Scientist: The target is a DUF234 domain-containing protein from a Methanophagales archaeon, possibly just one domain of it: MPDDFRACRNHPKNNAFIGLAFEEIAAEFLRNNYRVGKWWHKDTEIDLVGVRKGEVAFFEVKWRDMGYGDAIKVLQRLEEKAEAVELKGKRSYGVIARKIEGKEKLRDYPVYDLSNLSERNHKISRD

The starting binder is a nanobody: QVKLEESGGGSVQTGGSLRLTCAASGRTFSRLTMGWFRQAPGKEREFVSGINWNGHLTGYADSVKGRFTISRDNAKNTVDLQMNSLKPEDTAIYYCAAGERSLLLDREGKYDYWGQGTQVTVSS

Where do they meet?

Colleague: Numbering each chain sequentially, without an antibody scheme, the site is a helical face with hydrophobic Ile72 and Leu75, polar Gln76 and acidic Glu79, Glu80 and Glu83, plus a loop carrying Asp108 and Tyr109. The nanobody uses CDR2 and CDR3. Every structure and outcome here is a model's prediction, untested by experiment.

Scientist: What does the binder's Leu104→Tyr do?

Colleague: Leu104, in CDR3, rests against the target's Gln76, Glu79 and Glu80. Predicted binding is sharply reduced, and the mutant has no reliable docking position. The longer, hydroxyl-tipped ring may fit poorly against the helix.

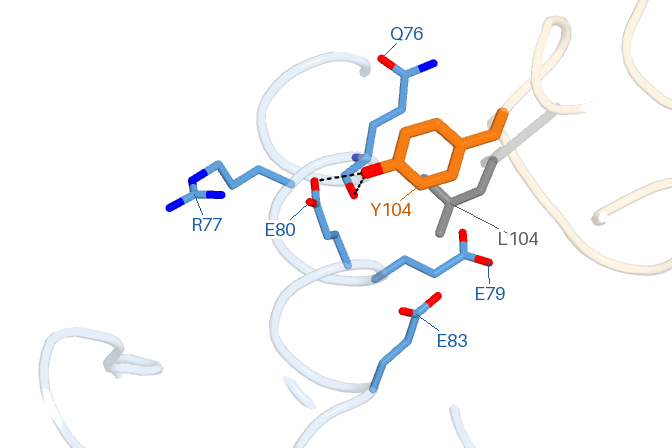
Leu104→Tyr near the target's Gln76, Glu79 and Glu80, with the old side chain gray, the new one orange and target residues blue. Only one of the repeated predictions is pictured each time, with dashes for its possible hydrogen bonds; the text counts only contacts that most of the models share.

Scientist: And the same swap together with Leu103→Trp?

Colleague: The binder's Leu103 touches the target's Ile72, Leu75, Gln76 and Tyr109, and its backbone hydrogen-bonds to Gln76 and Glu79. This mutant underperforms badly in silico, with no dependable placement. Tyr104 does that alone, so we can't judge the tryptophan.

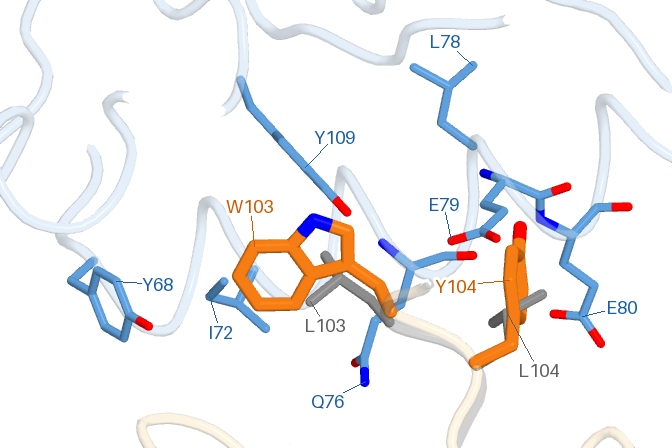
Leu103→Trp and Leu104→Tyr, overlaid on the earlier pose near the target's Ile72, Gln76, Glu79 and Tyr109.

Scientist: What about Leu57→Tyr with Arg107→Gly in the binder?

Colleague: Leu57, in CDR2, leans on the target's Ile72, while Arg107, in CDR3, forms salt bridges with the target's Glu80 and Glu83. The pair is predicted to impair binding severely, leaving the docking uncertain. Lost charge pairing or crowding by the ring could be responsible.

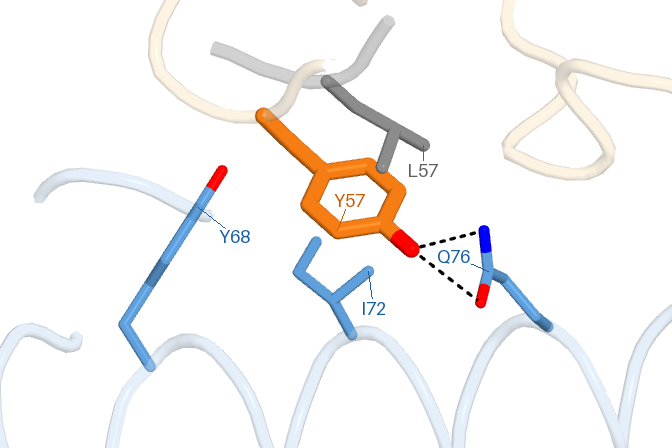
Leu57→Tyr beside the target's Tyr68, Ile72 and Gln76.

Scientist: How do Gly99→Ala and Asp112→Ala fare?

Colleague: Neither of these CDR3 residues has a lasting contact with the target. Predicted binding is improved, and this becomes the incumbent, the design later mutants are built on and compared with. The alanines don't touch the target either, but the binder's Asn52 gains a hydrogen bond to the target's Tyr109, and its Asn54 and Arg101 gain them to Asp108. Its Leu103 slips off Ile72. Perhaps the loop is better shaped, or shedding a negative charge suits this acidic site; the swaps can't be separated.

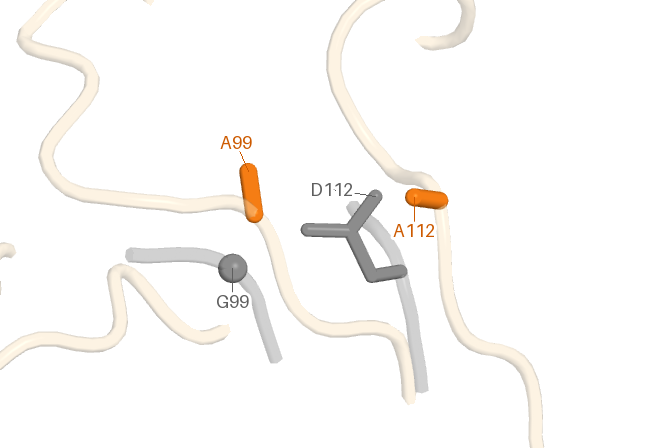
Gly99→Ala and Asp112→Ala, with no target residue near enough to draw.

Scientist: Then Asn54→Tyr with Lys110→Phe?

Colleague: Asn54 in CDR2 has that bond to the target's Asp108, and Lys110 in CDR3 now pairs with its Glu79 and Glu83. The mutant underperforms heavily in silico and has no convincing bound position. Trading two polar partners of acidic residues for aromatic rings is a plausible cause.

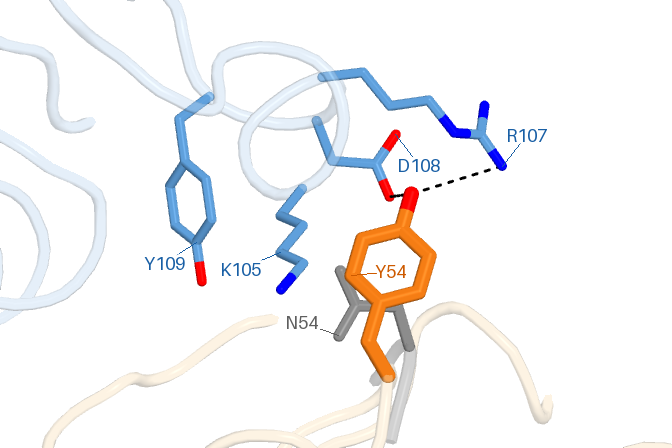
Asn54→Tyr near the target's Lys105, Arg107, Asp108 and Tyr109.

Scientist: Does Leu104→Tyr behave differently on the current incumbent?

Colleague: The binder's leucine still lies against the target's Gln76, Glu79 and Glu80. Again predicted binding is greatly reduced, with no trustworthy docking. The two alanines apparently do nothing to accommodate tyrosine.

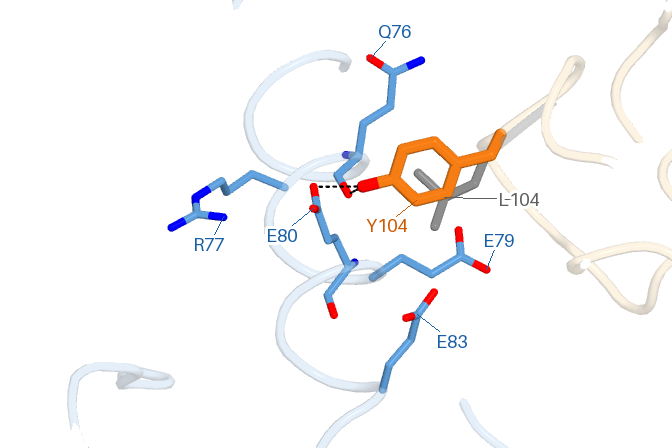
Leu104→Tyr beside the target's Gln76, Glu79, Glu80 and Glu83.

Scientist: What about Ser30→Asp?

Colleague: Ser30, in CDR1, makes no consistent contact with the target. Predicted binding is essentially unchanged, so the incumbent stays. The aspartate makes none either, which probably explains its indifference.

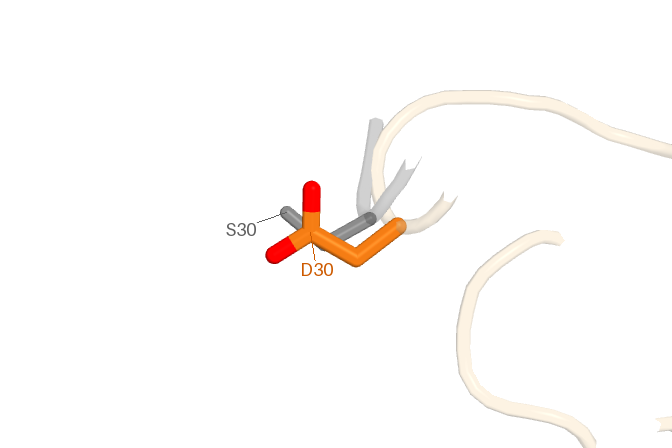
Ser30→Asp, with no target residue within drawing range.

Scientist: And the binder's Arg107→Tyr with Lys110→Glu?

Colleague: Here Arg107 pairs with the target's Glu80, and Lys110 with its Glu79 and Glu83. These swaps are predicted to impair binding drastically, and no clear complex emerges. Removing two positive charges and adding a negative one beside three glutamates likely turns attraction into repulsion.

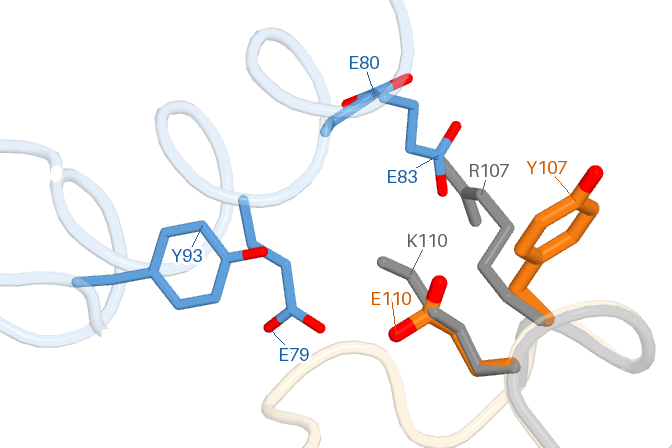
Arg107→Tyr and Lys110→Glu, overlaid on the earlier pose near the target's Glu79, Glu80 and Glu83.

Scientist: What happens with Leu57→Asp and Leu104→Phe?

Colleague: The binder's Leu57 touches the target's Ile72, and its Leu104 touches Gln76, Glu79 and Glu80. The mutant underperforms in silico. Phe104 keeps the leucine's partners, so a ring can sit there, while Asp57 exchanges Ile72 for hydrogen bonds to the target's Tyr68 and Tyr109. Among other changes, the binder's Leu103 loses its packing against Gln76. The new polar contacts may not repay the lost packing, though either swap could carry the cost.

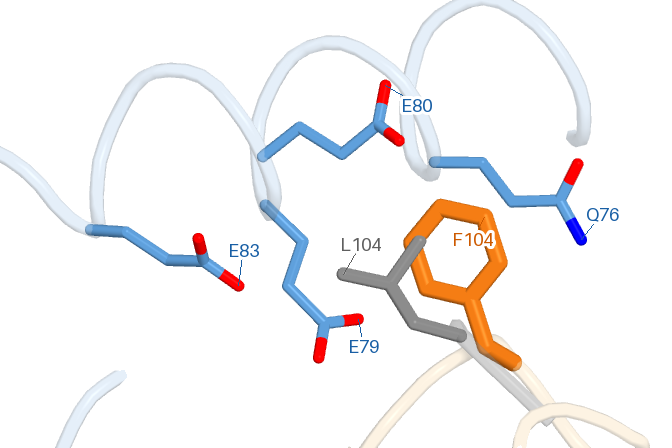
Leu104→Phe against the target's Gln76, Glu79, Glu80 and Glu83.

Scientist: And His56→Val?

Colleague: His56, in CDR2, only grazes the target's Tyr68 and Lys105. The swap is predicted to improve binding and gives us a new incumbent. The nanobody shifts, and Val56 settles against the target's Gly69 and Ile72. The binder's Trp53 moves off Asp108 onto Ile72 and Leu106, and its Arg31 forms a salt bridge with Asp108, although its Asn52 and Asn54 lose their hydrogen bonds. A compact hydrophobic side chain seems to suit this nonpolar patch better than histidine.

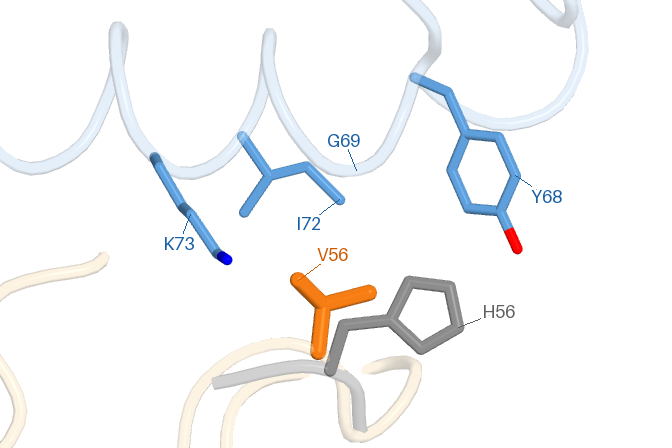
His56→Val near the target's Tyr68, Gly69 and Ile72, with the old binder overlaid on the new pose.

Scientist: How about Ser30→Asp, Thr33→Val and Trp53→Gln together?

Colleague: The two CDR1 residues have no stable target contacts, while Trp53 in CDR2 lies against the target's Ile72, Leu106 and Arg107. Predicted binding is about the same, so these aren't kept. Asp30 pairs with the target's Arg107, Gln53 and the backbone of the binder's Arg101 hydrogen-bond to Tyr109, and Val33 stays out of contact. The polar gains may roughly offset the lost tryptophan packing.

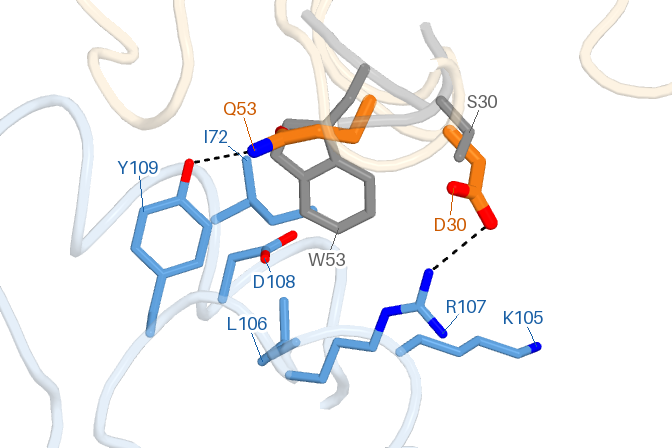
Trp53→Gln and Ser30→Asp near the target's Ile72, Leu106, Arg107 and Tyr109.

Scientist: What does Ser102→Gly do?

Colleague: Ser102, in CDR3, hydrogen-bonds to the target's Glu79. Without it, predicted binding is strongly reduced. Glycine merely brushes Glu79 and Tyr109, and the binder's Trp53 loses the target's Leu106. The hydroxyl probably anchors the loop, and glycine's flexibility may add to the penalty.

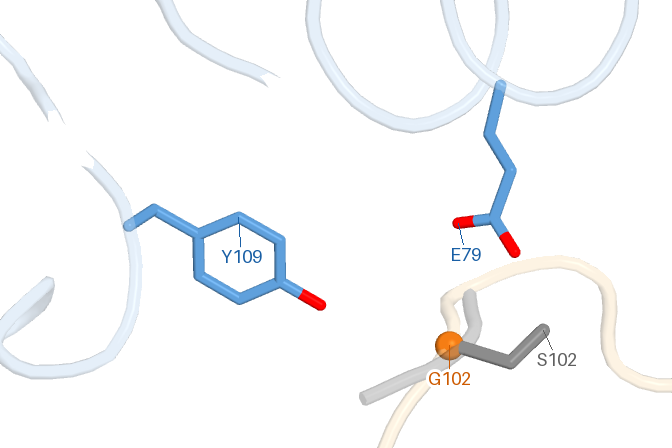
Ser102→Gly beside the target's Glu79 and Tyr109.

Scientist: And Leu103→Tyr, Leu104→Gly and Arg107→Gln, all in CDR3?

Colleague: Leu103 contacts the target's Leu75, Gln76 and Tyr109, Leu104 lies along the three glutamates, and the binder's arginine pairs with Glu83. The mutant underperforms by a wide margin in silico, with no credible docking. Enlarging one side chain, deleting another and neutralizing a third probably disrupts the grip on the helix, but I can't apportion the loss.

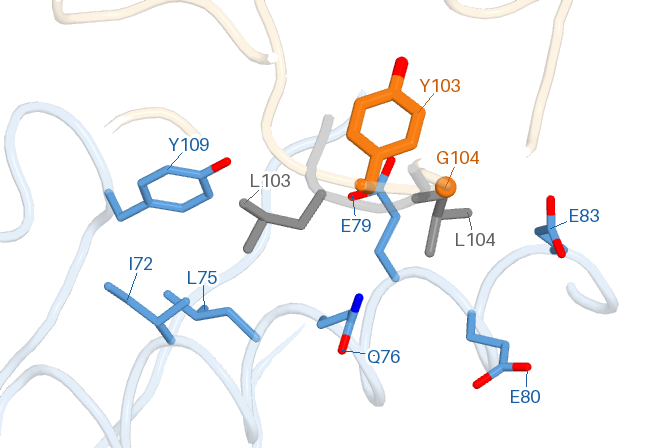
Leu103→Tyr and Leu104→Gly, overlaid on the earlier pose near the target's Leu75, Gln76, Glu79, Glu80 and Tyr109.

Scientist: What about Asn54→Gly?

Colleague: The binder's Asn54 now only skims the target's Tyr68, Ile72 and Lys105. The swap is predicted to impair binding. Gly54 hardly reaches Tyr68, and although the binder's Val56 gains that residue, it loses Ile72, while Trp53 loses both Ile72 and Leu106. With tryptophan next door, glycine seems to unsettle CDR2's packing.

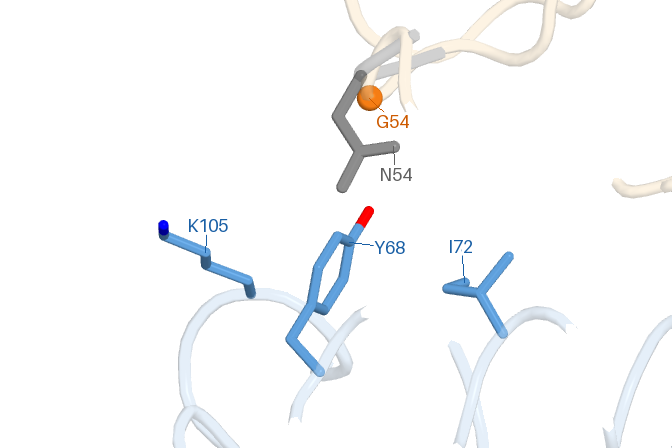
Asn54→Gly near the target's Tyr68, Ile72 and Lys105.

Scientist: And Thr33→Val, Trp53→Gln and Asn54→Gly combined?

Colleague: In the incumbent, Thr33 has no regular contact, Trp53 rests on the target's Ile72, Leu106 and Arg107, and Asn54 makes those glancing contacts. This mutant outperforms it in silico and takes its place. The binder's Gln53 and Arg101 backbone hydrogen-bond to the target's Tyr109. Its Asn52 and Gly54 backbone bond to Tyr68, which Val56 now touches as it leaves Gly69. Val33 remains out of contact, and the binder's Lys110 loses its salt bridge to Glu79.

Glycine alone lowers predicted binding, and the other two swaps are neutral alongside Asp30, so the benefit appears to depend on the combination. Perhaps glycine lets CDR2 approach Tyr68 once there is no tryptophan packing to preserve.

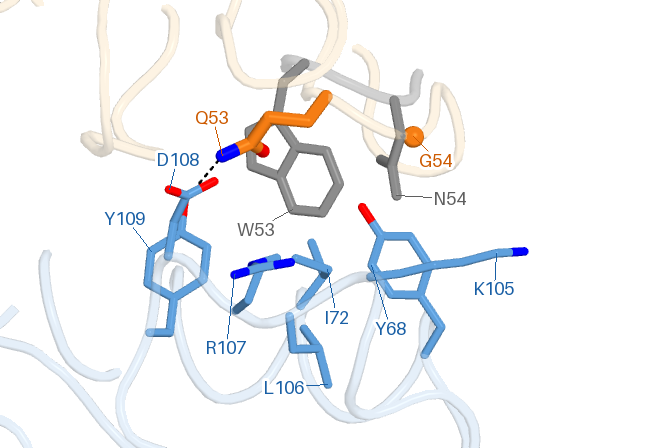
Trp53→Gln and Asn54→Gly near the target's Tyr68, Ile72 and Tyr109.

Scientist: Which design is best overall?

Colleague: That one, carrying Thr33→Val, Trp53→Gln, Asn54→Gly, His56→Val, Gly99→Ala and Asp112→Ala. Its predicted binding is greatly improved over the start, and its interface is modelled with confidence. Its sequence is: QVKLEESGGGSVQTGGSLRLTCAASGRTFSRLVMGWFRQAPGKEREFVSGINQGGVLTGYADSVKGRFTISRDNAKNTVDLQMNSLKPEDTAIYYCAAAERSLLLDREGKYAYWGQGTQVTVSS

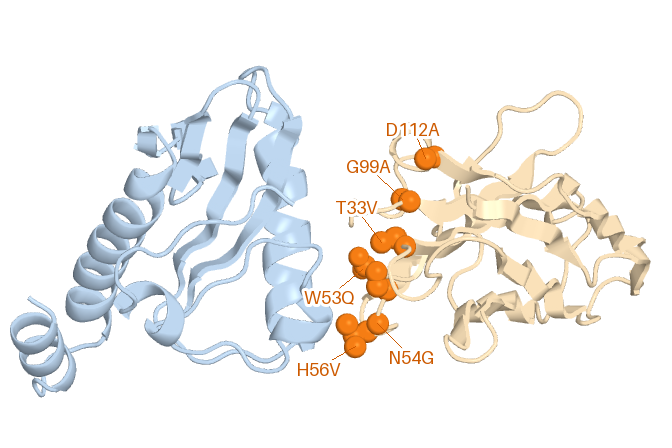
The final complex, with the target pale blue, the binder pale orange and side chains that differ from the start as orange spheres.

Scientist: So what does this target want from a binder?

Colleague: The predictions favor a CDR3 that holds the helix, with a hydroxyl at binder position 102 for Glu79, leucines at 103 and 104, and a positive side chain at 107 for the glutamates. In CDR2 they favor aliphatic residues at 56 and 57 around the target's Ile72, and Asn52, Gln53 and Gly54 together, hydrogen-bonding to its Tyr68 and Tyr109. The binder's Arg31 pairs with Asp108, and the alanines at 99 and 112 seem to help indirectly.

The clearest things to avoid are tyrosine at 104, glycine at 102, and glycine at 54 while Trp53 remains. Stripping the positive charges from the binder's positions 107 and 110 also looks unfavorable, though that evidence comes only from combined swaps.